The starting design was a nanobody (VHH) of 122 residues, modelled against a bacterial Tat pathway signal sequence domain protein, or possibly one domain of it. It sat along the target's strand residues, with all three of its CDR loops taking part.

Target sequence: MAQDKPAAESAPKEAIDIELNKLEPGNNGCRAFMVMHNGTARTYSNLQLDLVVFDPKGIIVDQLAVDMAPLSAGKTMVKVFEIAGHDCGNFGRVLLNDVLTCKAGDAAVEHCIDLLVPTSRAPIGFIK

Starting nanobody: QVQLVESGGGLVQAGGSLRLSCAASGRTDIIIKMGWFRQAPGKERDIVAAILLDYDVTYYADSVKGRFTISRDNAKNTVYLQMNSLKPEDTAVYYCNAYLPYPSDSGGFDSWGQGTQVTVSS

The predicted pose of the binder on its target:
Amino acid sequence: MAQDKPAAESAPKEAIDIELNKLEPGNNGCRAFMVMHNGTARTYSNLQLDLVVFDPKGIIVDQLAVDMAPLSAGKTMVKVFEIAGHDCGNFGRVLLNDVLTCKAGDAAVEHCIDLLVPTSRAPIGFIK
Amino acid sequence: QVQLVESGGGLVQAGGSLRLSCAASGRTDIIIKMGWFRQAPGKERDIVAAILLDYDVTYYADSVKGRFTISRDNAKNTVYLQMNSLKPEDTAVYYCNAYLPYPSDSGGFDSWGQGTQVTVSS
């Protein structure tokens, strides 16, 4: 009789998926649409991301701080923000450079950058 | 907190030049970028130029490219806008802006100066 090995007994996978879903022209720049999925057991009260934006030749053209919270455990949500002063065609790639603030309730959460999984459906990449 | 004080505005003939200054004080160590916006009567406040402080990267609105130059001094607490070949459509209140990472719920936080008037006569 063959012994079935249980499926991996690891803890539930903890990841925060962040997808650059769309770029479109805005009033004073380029509007970015991010689709977030919080696959962790925590509800974040702050999740402030440091984003660096590159042109198609790989040269830095902008940097922003965007807070993706509040983000409840298990929730999928959309955040929309404007990258001021730029036409969307001037971008080649977005870098998730750092997490500036990460809190669940009042408590700081360490190493949140390791939980974030960037992807893109837009014509440009979104990397860590 | 960051405080911003602009200077250098005034009245100038078309084709002339002005240099705006913006002095920053307070928690200047956390400023991500500084820049200039302008607002003409009946219009919205629009970006003119900006500089990313960590990378020394500049960008400009198309309407001022080639005519305006943003720069900063070695002390990093003052930015300048050199405005050359001025046109009547450049007439506006010019505001210095500093972009900081918090305490905004929507991301970074903008700090603004009080504005300085630039008037370009034809």
């Amino acid at each position: 009789m063959a012994q079935d090995k249980p499926a991996a007994e690891s803890a539930p996978k903890e990841a925060i998926d962040i997808e650059l879903n769309k770029l479109e022209p805005g009033n004073n720049g380029c509007r970015a649409f991010m689709v977030m999925h919080n696959g962790t057991a925590r509800t974040y009260s702050n999740l402030q991301l440091d984003l660096v934006v590159f042109d198609p030749k790989g040269i830095i053209v902008d940097q922003l701080a965007v807070d993706m919270a509040p983000l409840s455990a298990g929730k999928t949500m959309v955040k929309v923000f404007e990258i001021a002063g730029h036409d969307c065609g001037n971008f080649g790639r977005v870098l998730l450079n750092d997490v500036l603030t990460c809190k669940a309730g009042d408590a700081a959460v360490e190493h949140c950058i390791d939980l974030l999984v960037p992807t893109s459906r837009a014509p440009i990449g979104f990397i860590k | 907190q960051v405080q911003l004080v602009e200077s250098g505005g005034g009245l100038v003939q078309a084709g002339g030049s002005l240099r705006l200054s913006c002095a920053a004080s307070g928690r200047t160590d956390i400023i991500i970028k500084m820049g200039w916006f302008r607002q003409a009567p009946g219009k919205e406040r629009d970006i003119v130029a900006a500089i990313l402080l960590d990378y020394d990267v500049t960008y400009y609105a198309d309407s001022v490219k080639g005519r305006f130059t943003i720069s900063r001094d070695n002390a990093k607490n003052t930015v300048y806008l050199q405005m050359n070949s001025l046109k009547p459509e450049d007439t506006a209140v010019y505001y210095c802006n500093a972009y900081l990472p918090y305490p905004s719920d929507s991301g970074g936080f903008d700090s603004w100066g009080q504005g300085t008037q630039v008037t370009v006569s034809s």

Residues are numbered sequentially along each chain, without an antibody scheme. Every structure and outcome here came from computational prediction, and none was measured in an assay.

In CDR1, Ile32 rested against the target's Gln63, while Lys33 formed a salt bridge with target Asp62 and a hydrogen bond to the Gln63 backbone. From CDR2, Leu52 covered the same two residues, Tyr55 and Val57 lay against target Ile60, and Tyr59 met target His86, near the contact between framework Ile47 and target Gly85. In CDR3, Tyr99 leaned on target Leu64. Tyr99 and Gly108 hydrogen-bonded to the backbone of target Ala65, and the backbones of Pro101 and Gly107 to target Gln48. Each variant was made from the best design so far, the baseline, and compared with it.

Ile32→Pro ranked better than the starting design and became the baseline. The proline only grazed target Gln63, and the nanobody shifted. Its Tyr99, Pro101 and Gly108 lost their hydrogen bonds to the target's Ala65 and Gln48, while its Asp46 and Tyr59 gained bonds to target Asn28 and Asp62. Proline restricts the backbone, so the benefit may have come from reshaping CDR1 and reseating the binder.

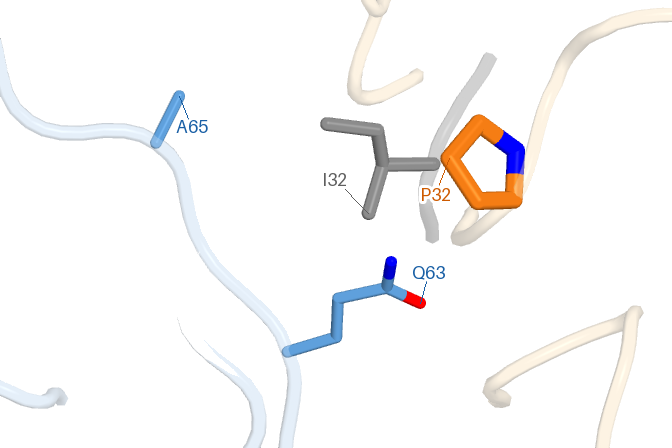
Ile32→Pro beside target Gln63 and Ala65, with the old side chain gray, the new one orange and the target's residues blue. Here and below, any dashes link polar atoms that lie close in one sampled model; the text follows the consensus of the predictions, so the two can differ.

With Leu52→Gln, the nanobody was far less likely to bind, by the model, and could not be placed reliably on the target. Leu52 had lain against target Asp62. Glutamine is of similar size but needs hydrogen-bond partners, and this spot may have suited a nonpolar side chain better.

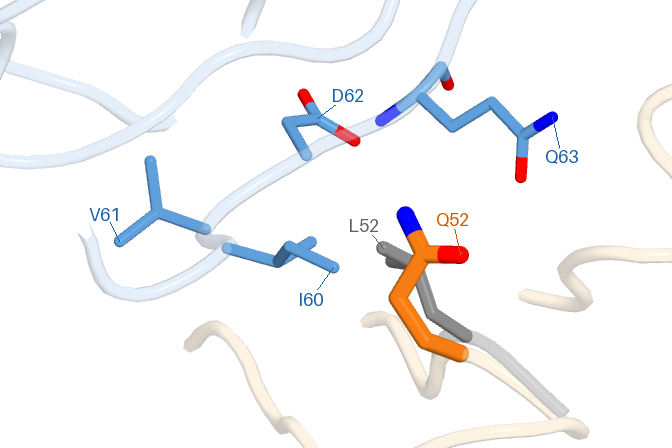
Leu52→Gln laid onto the baseline pose, near target Ile60, Val61, Asp62 and Gln63.

Lys33→Gly + Tyr59→Ile + Phe109→Tyr ranked far worse, leaving the binding position uncertain. Glycine could not supply the lysine's salt bridge, nor isoleucine the tyrosine's hydrogen bond, both made to target Asp62. Phe109, which had rested on target Gln48 and Ala65, acquired a hydroxyl. Stripping Asp62 of its partners was a plausible cause, though the changes could not be separated.

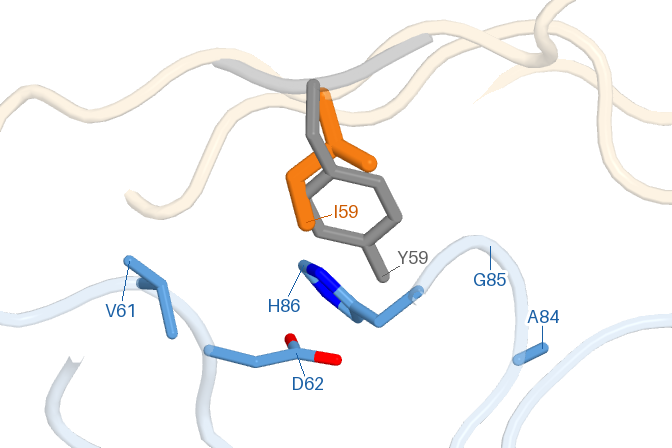
Tyr59→Ile laid onto the baseline pose, near target Asp62, Gly85 and His86.

The variant Pro32→Thr + Lys33→Tyr + Phe109→Gln also ranked far worse, and the model found no dependable placement for it. Tyrosine offered no positive charge to target Asp62, and glutamine replaced the ring that had lain against target Gln48 and Ala65. Threonine would also have relaxed any constraint that proline imposed on CDR1.

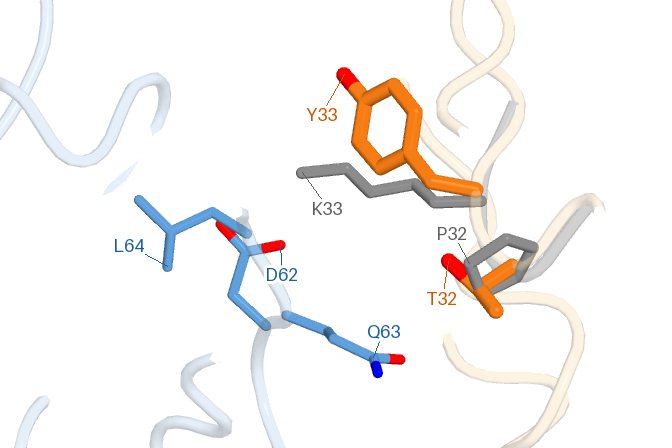
Lys33→Tyr and Pro32→Thr laid onto the baseline pose, facing target Asp62, Gln63 and Leu64.

Lys33→His + Val57→Tyr made binding much less likely in the model, with no clear docking arrangement. Histidine is shorter than lysine and mostly uncharged at neutral pH, making it a poor substitute opposite target Asp62. The large tyrosine might also have crowded target Val61, which the binder's Val57 had touched.

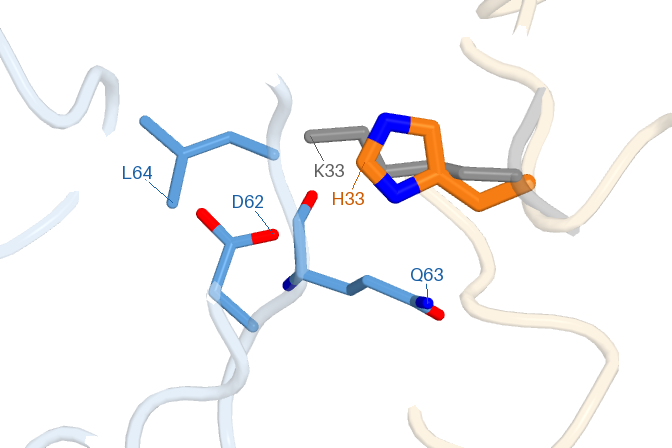
Lys33→His laid onto the baseline pose, facing target Asp62, Gln63 and Leu64.

For Lys33→Gln + Tyr59→Val, the ranking was far worse and the complex poorly defined. Glutamine can donate hydrogen bonds but cannot form a salt bridge with target Asp62. Valine lacked both the hydroxyl that had bonded to that aspartate and the ring that had reached target Gly85 and His86.

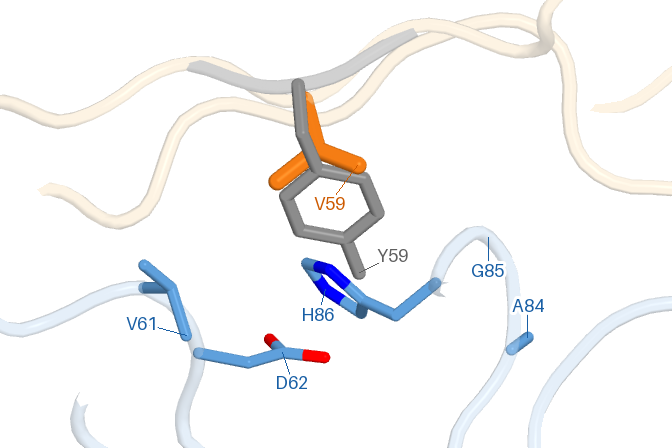
Tyr59→Val laid onto the baseline pose, near target Asp62, Gly85 and His86.

Lys33→Arg + Tyr59→Trp ranked far worse as well, again without a trustworthy pose. This pair kept a positive charge and an aromatic ring, but enlarged both side chains. The space around target Asp62 may have required lysine's slender shape, or the tryptophan may have fitted badly beside target Gly85 and His86.

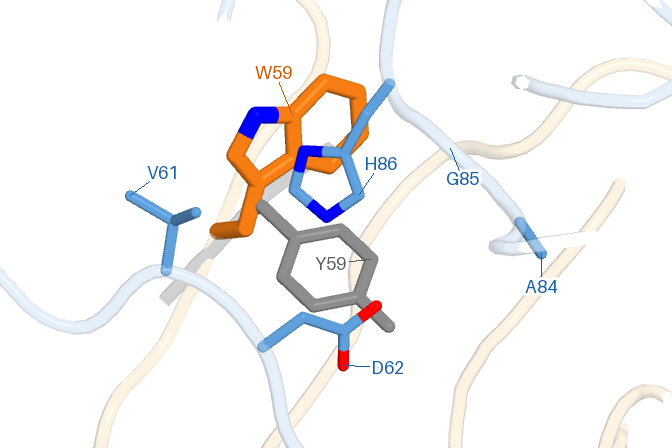
Tyr59→Trp beside target Asp62, Gly85 and His86.

Pro32→Ile + Tyr99→Gly + Phe109→Pro was less likely to bind, by the model. The restored isoleucine touched target Gln63 and Ala65, but neither new CDR3 residue kept a steady contact. Tyr99 had been bonding to target Asp50 and lying across Gln63, Ala65 and Leu100, while Phe109 had met target Gln48 and Ala65. The pose moved, and the binder's Asp46 and Tyr59 lost their hydrogen bonds. Removing the two rings probably cost more than isoleucine returned.

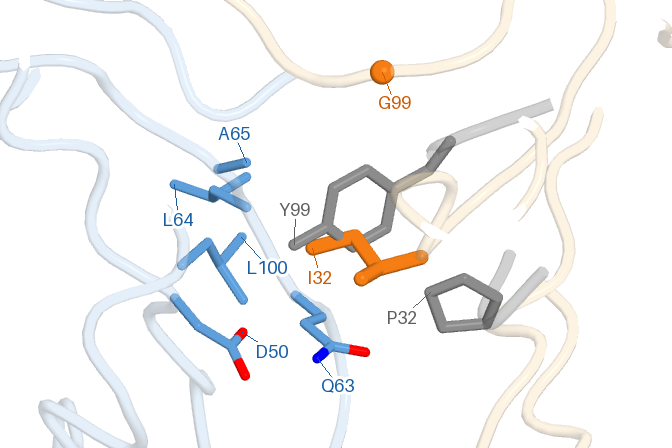
Tyr99→Gly and Pro32→Ile, with target Asp50, Gln63, Ala65 and Leu100.

A worse ranking followed Pro101→Arg + Pro103→Tyr + Phe109→Pro. The arginine only brushed target Gln63 and Leu100, and the tyrosine lost its predecessor's faint contact with target Gln48 and Thr101. Pro109 kept phenylalanine's contact with target Ala65 but not with Gln48. The larger side chains thus added little, and relocating prolines may have disturbed the shape of CDR3.

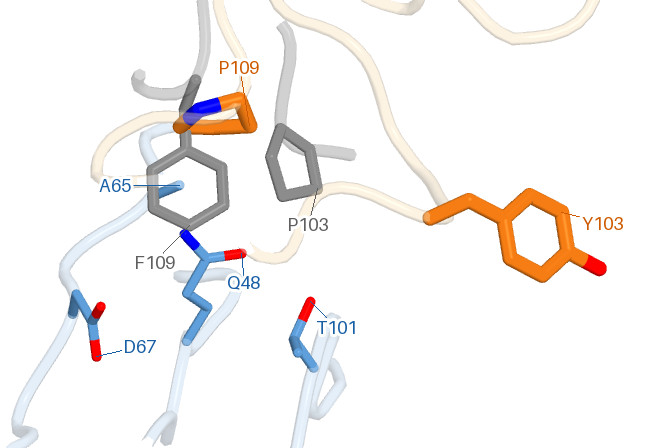
Phe109→Pro and Pro103→Tyr, with target Gln48, Ala65, Asp67 and Thr101.

Lys33→Arg + Leu52→Gly + Pro101→Glu ranked far below the baseline, and its position on the target was unresolved. Both the lysine and the leucine had contacted target Asp62, so that patch was altered in shape and lost nonpolar cover. Glutamate also put a charge where proline had skimmed the hydrophobic target Leu100. Any of these could have contributed.

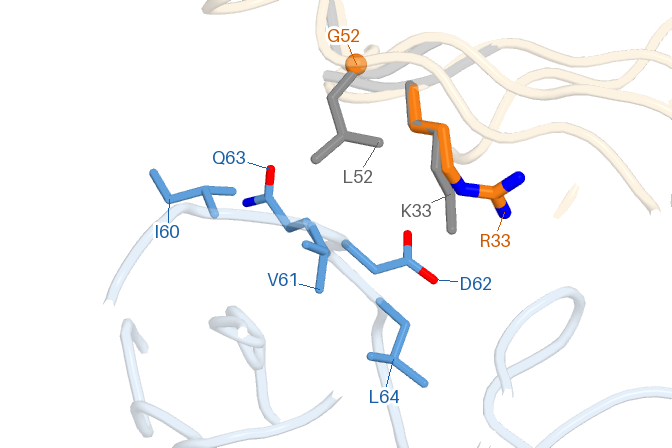
Lys33→Arg and Leu52→Gly laid onto the baseline pose, along target Ile60 to Leu64.

Pro32→Tyr + Asp105→Gly + Gly107→Asp was more likely to bind, by the model, and was carried forward as the baseline. Where proline had scarcely reached target Gln63, Tyr32 lay along Gln63, Leu64 and Ala65 and hydrogen-bonded to target Asp50. Positions 105 and 107 had lacked steady contacts. Now the Gly105 backbone bonded to target Asn46, while Asp107 rested on target Val66, bonded to the Asp67 backbone and formed a salt bridge with Lys79.

The pose shifted, restoring the bond from the binder's Tyr99 to the target's Ala65 backbone and linking its Ser106 to target Gln48. The binder's Lys33 lost its bond to the Gln63 backbone, and framework contacts with target Asn28 and Ala84 disappeared. Each new residue had found a partner, so none could take sole credit.

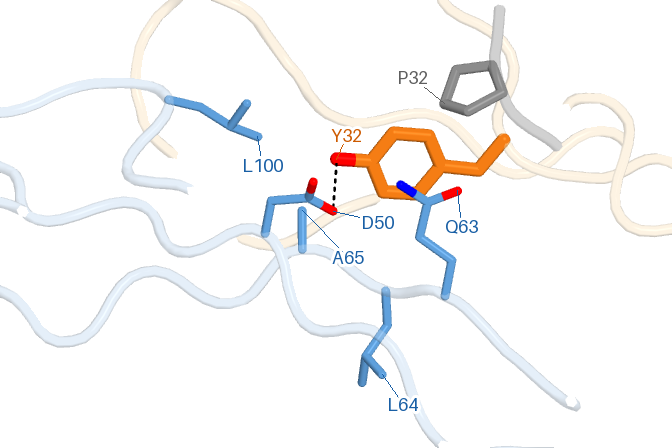
Pro32→Tyr beside target Asp50, Gln63, Leu64 and Ala65.

Asp107→Glu ranked far worse. The salt bridge with target Lys79 survived, but the contact with target Val66 and the bond to the Asp67 backbone did not. The backbone bond to target Asn46 also passed from the binder's Gly105 to Ser104. Charge alone was evidently insufficient: aspartate, one carbon shorter, seemed able to engage the lysine and the strand at once.

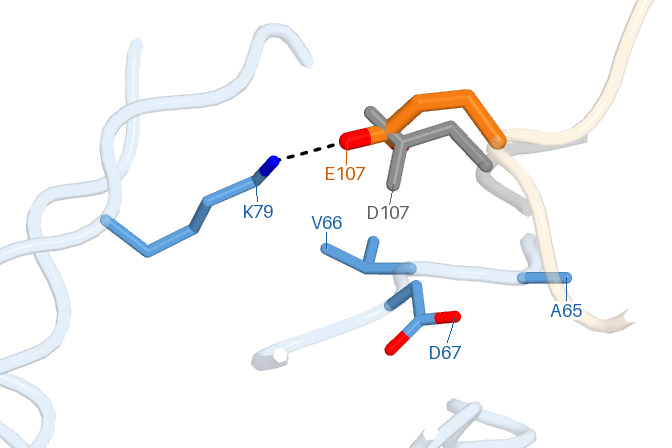
Asp107→Glu beside target Val66, Asp67 and Lys79.

By the model, Tyr32→Val + Tyr55→Val was far less likely to bind. Val32 touched only target Gln63, giving up the bond to Asp50 and the contacts with Leu64 and Ala65, and Val55 no longer reached target Ile60. The nanobody moved, regaining earlier framework contacts but losing the bonds from its Gly105 and Ser106 to target Asn46 and Gln48. The valines appeared too short to replace the rings, though their separate costs were unknown.

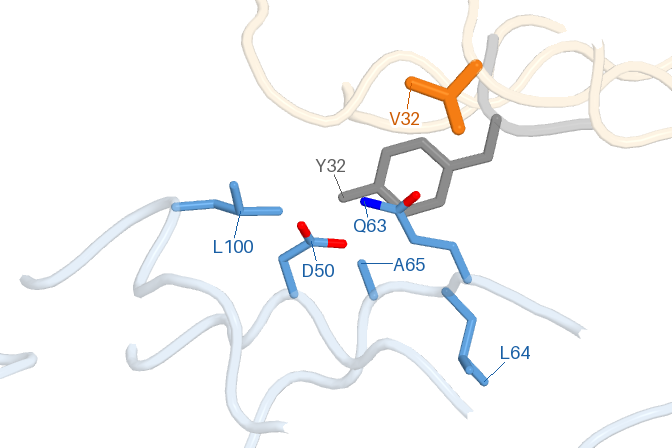
Tyr32→Val beside target Asp50, Gln63, Leu64 and Ala65.

Pro103→Leu + Gly105→Arg ranked worse than the baseline. Leucine made only glancing contact with target Gln48 and Thr101, little more than proline had. Arginine leaned on target Asn46, but the backbone hydrogen bond to it was gone. Proline and glycine favor particular backbone turns, and replacing them may have made this stretch of CDR3 fit less well.

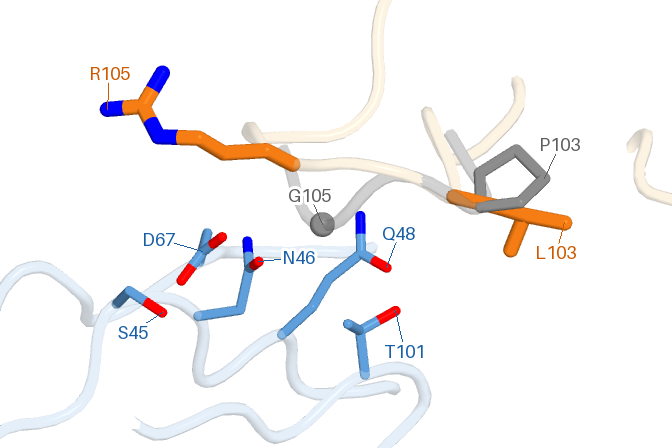
Gly105→Arg and Pro103→Leu, with target Asn46, Gln48 and Thr101.

The change Tyr99→Trp left the design far less likely to bind in the model. Tyrosine had rested on target Leu64 and bonded to the Ala65 backbone, whereas tryptophan held no steady contact. The pose shifted, and the binder's Tyr32, Gly105 and Ser106 lost their bonds to target Asp50, Asn46 and Gln48. Together with the earlier glycine, this suggested a site fitted to tyrosine's size and hydroxyl.

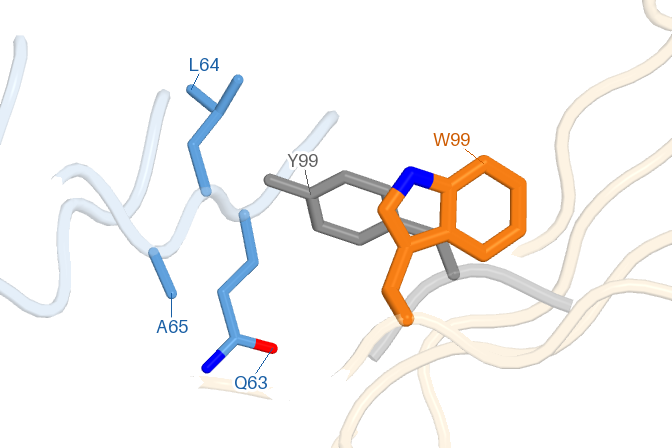
Tyr99→Trp beside target Gln63, Leu64 and Ala65.

Tyr59→Asn ranked about the same, and the baseline kept its tyrosine. In this pose the ring had only skimmed target Gly85, and asparagine made a hydrogen bond to the backbone of target Val61 instead. The position therefore seemed tolerant here, although the earlier changes to it had been made in a different pose and always alongside a change to Lys33.

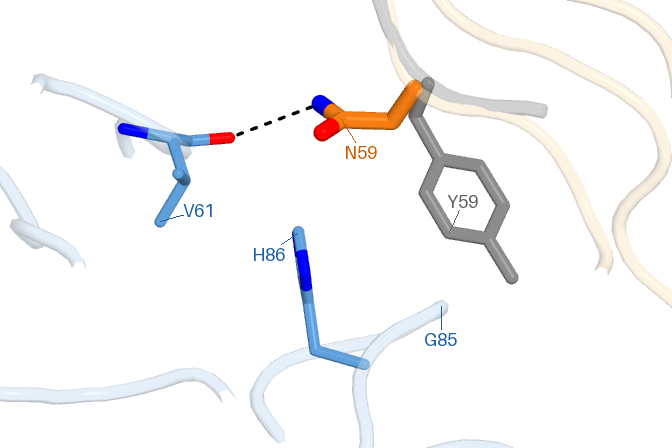
Tyr59→Asn near target Val61, Gly85 and His86.

Leu52→Val + Asp54→Lys ranked better and became the baseline. Valine touched target Val61, Asp62 and Gln63 only lightly, where leucine had pressed against the latter two, and lysine just reached Gln63, where aspartate had made no steady contact. The binder's Tyr55 gained contact with target Gln63 and its Pro101 with Ala65, while its Gly105 lost the bond to target Asn46. The direct contacts did not explain the gain. A smaller but still nonpolar residue may have let the loops settle, or the charge reversal may have suited the region around target Asp62.

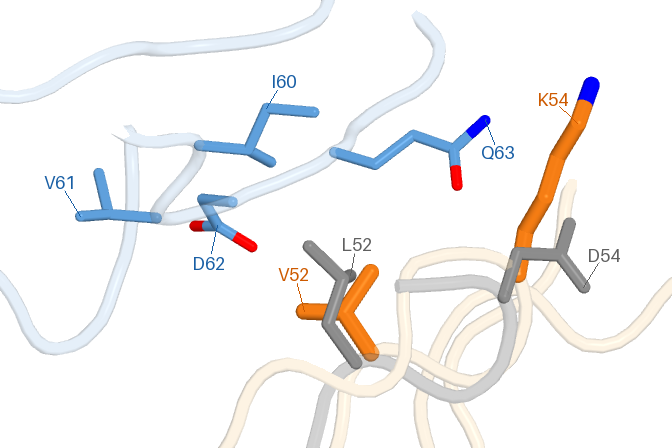
Leu52→Val and Asp54→Lys, along target Ile60, Val61, Asp62 and Gln63.

That variant was the best overall. It ranked far better than the start, with a confidently predicted interface, and differed from it by Ile32→Tyr + Leu52→Val + Asp54→Lys + Asp105→Gly + Gly107→Asp.

Final nanobody: QVQLVESGGGLVQAGGSLRLSCAASGRTDIIYKMGWFRQAPGKERDIVAAIVLKYDVTYYADSVKGRFTISRDNAKNTVYLQMNSLKPEDTAVYYCNAYLPYPSGSDGFDSWGQGTQVTVSS

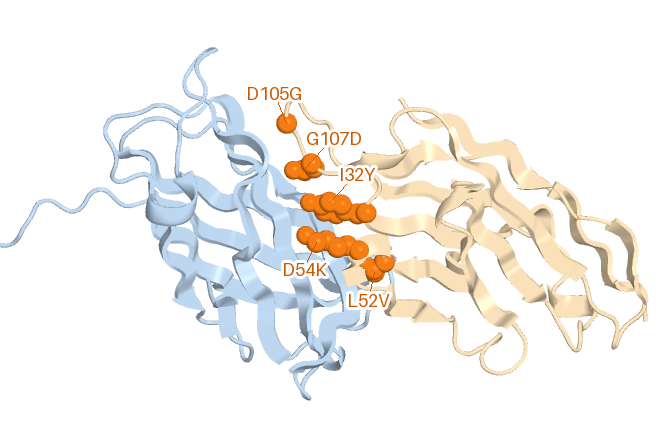
The whole final complex, with the target pale blue, the binder pale orange and the side chains that differ from the start shown as orange spheres.

The predictions favored a binder that followed the target from Ile60 to Asp67, covering its side chains and hydrogen-bonding to its backbone. In the middle, they favored tyrosine at binder position 32, reaching target Asp50, and at 99, engaging target Leu64 and Ala65. At one end, the binder's Tyr55 and Val57 covered target Ile60, and its Lys33 paired with target Asp62. Every variant that replaced this lysine ranked far worse, although none changed it alone. At the other end, the short acidic side chain of binder Asp107 linked target Val66, Asp67 and Lys79, while the CDR3 backbone bonded to target Gln48, Ala65, Asp67 and Thr101.

The preferred residue at binder position 52 was nonpolar, either leucine or, together with Lys54, valine, whereas position 59 accepted asparagine as well as tyrosine. The clearest changes to avoid were glutamine at 52, tryptophan at 99 and glutamate at 107. Less certainly, the predictions also disfavored shrinking the contacting tyrosines at 32, 55 and 99, or putting bulky residues in place of CDR3's prolines and Gly105.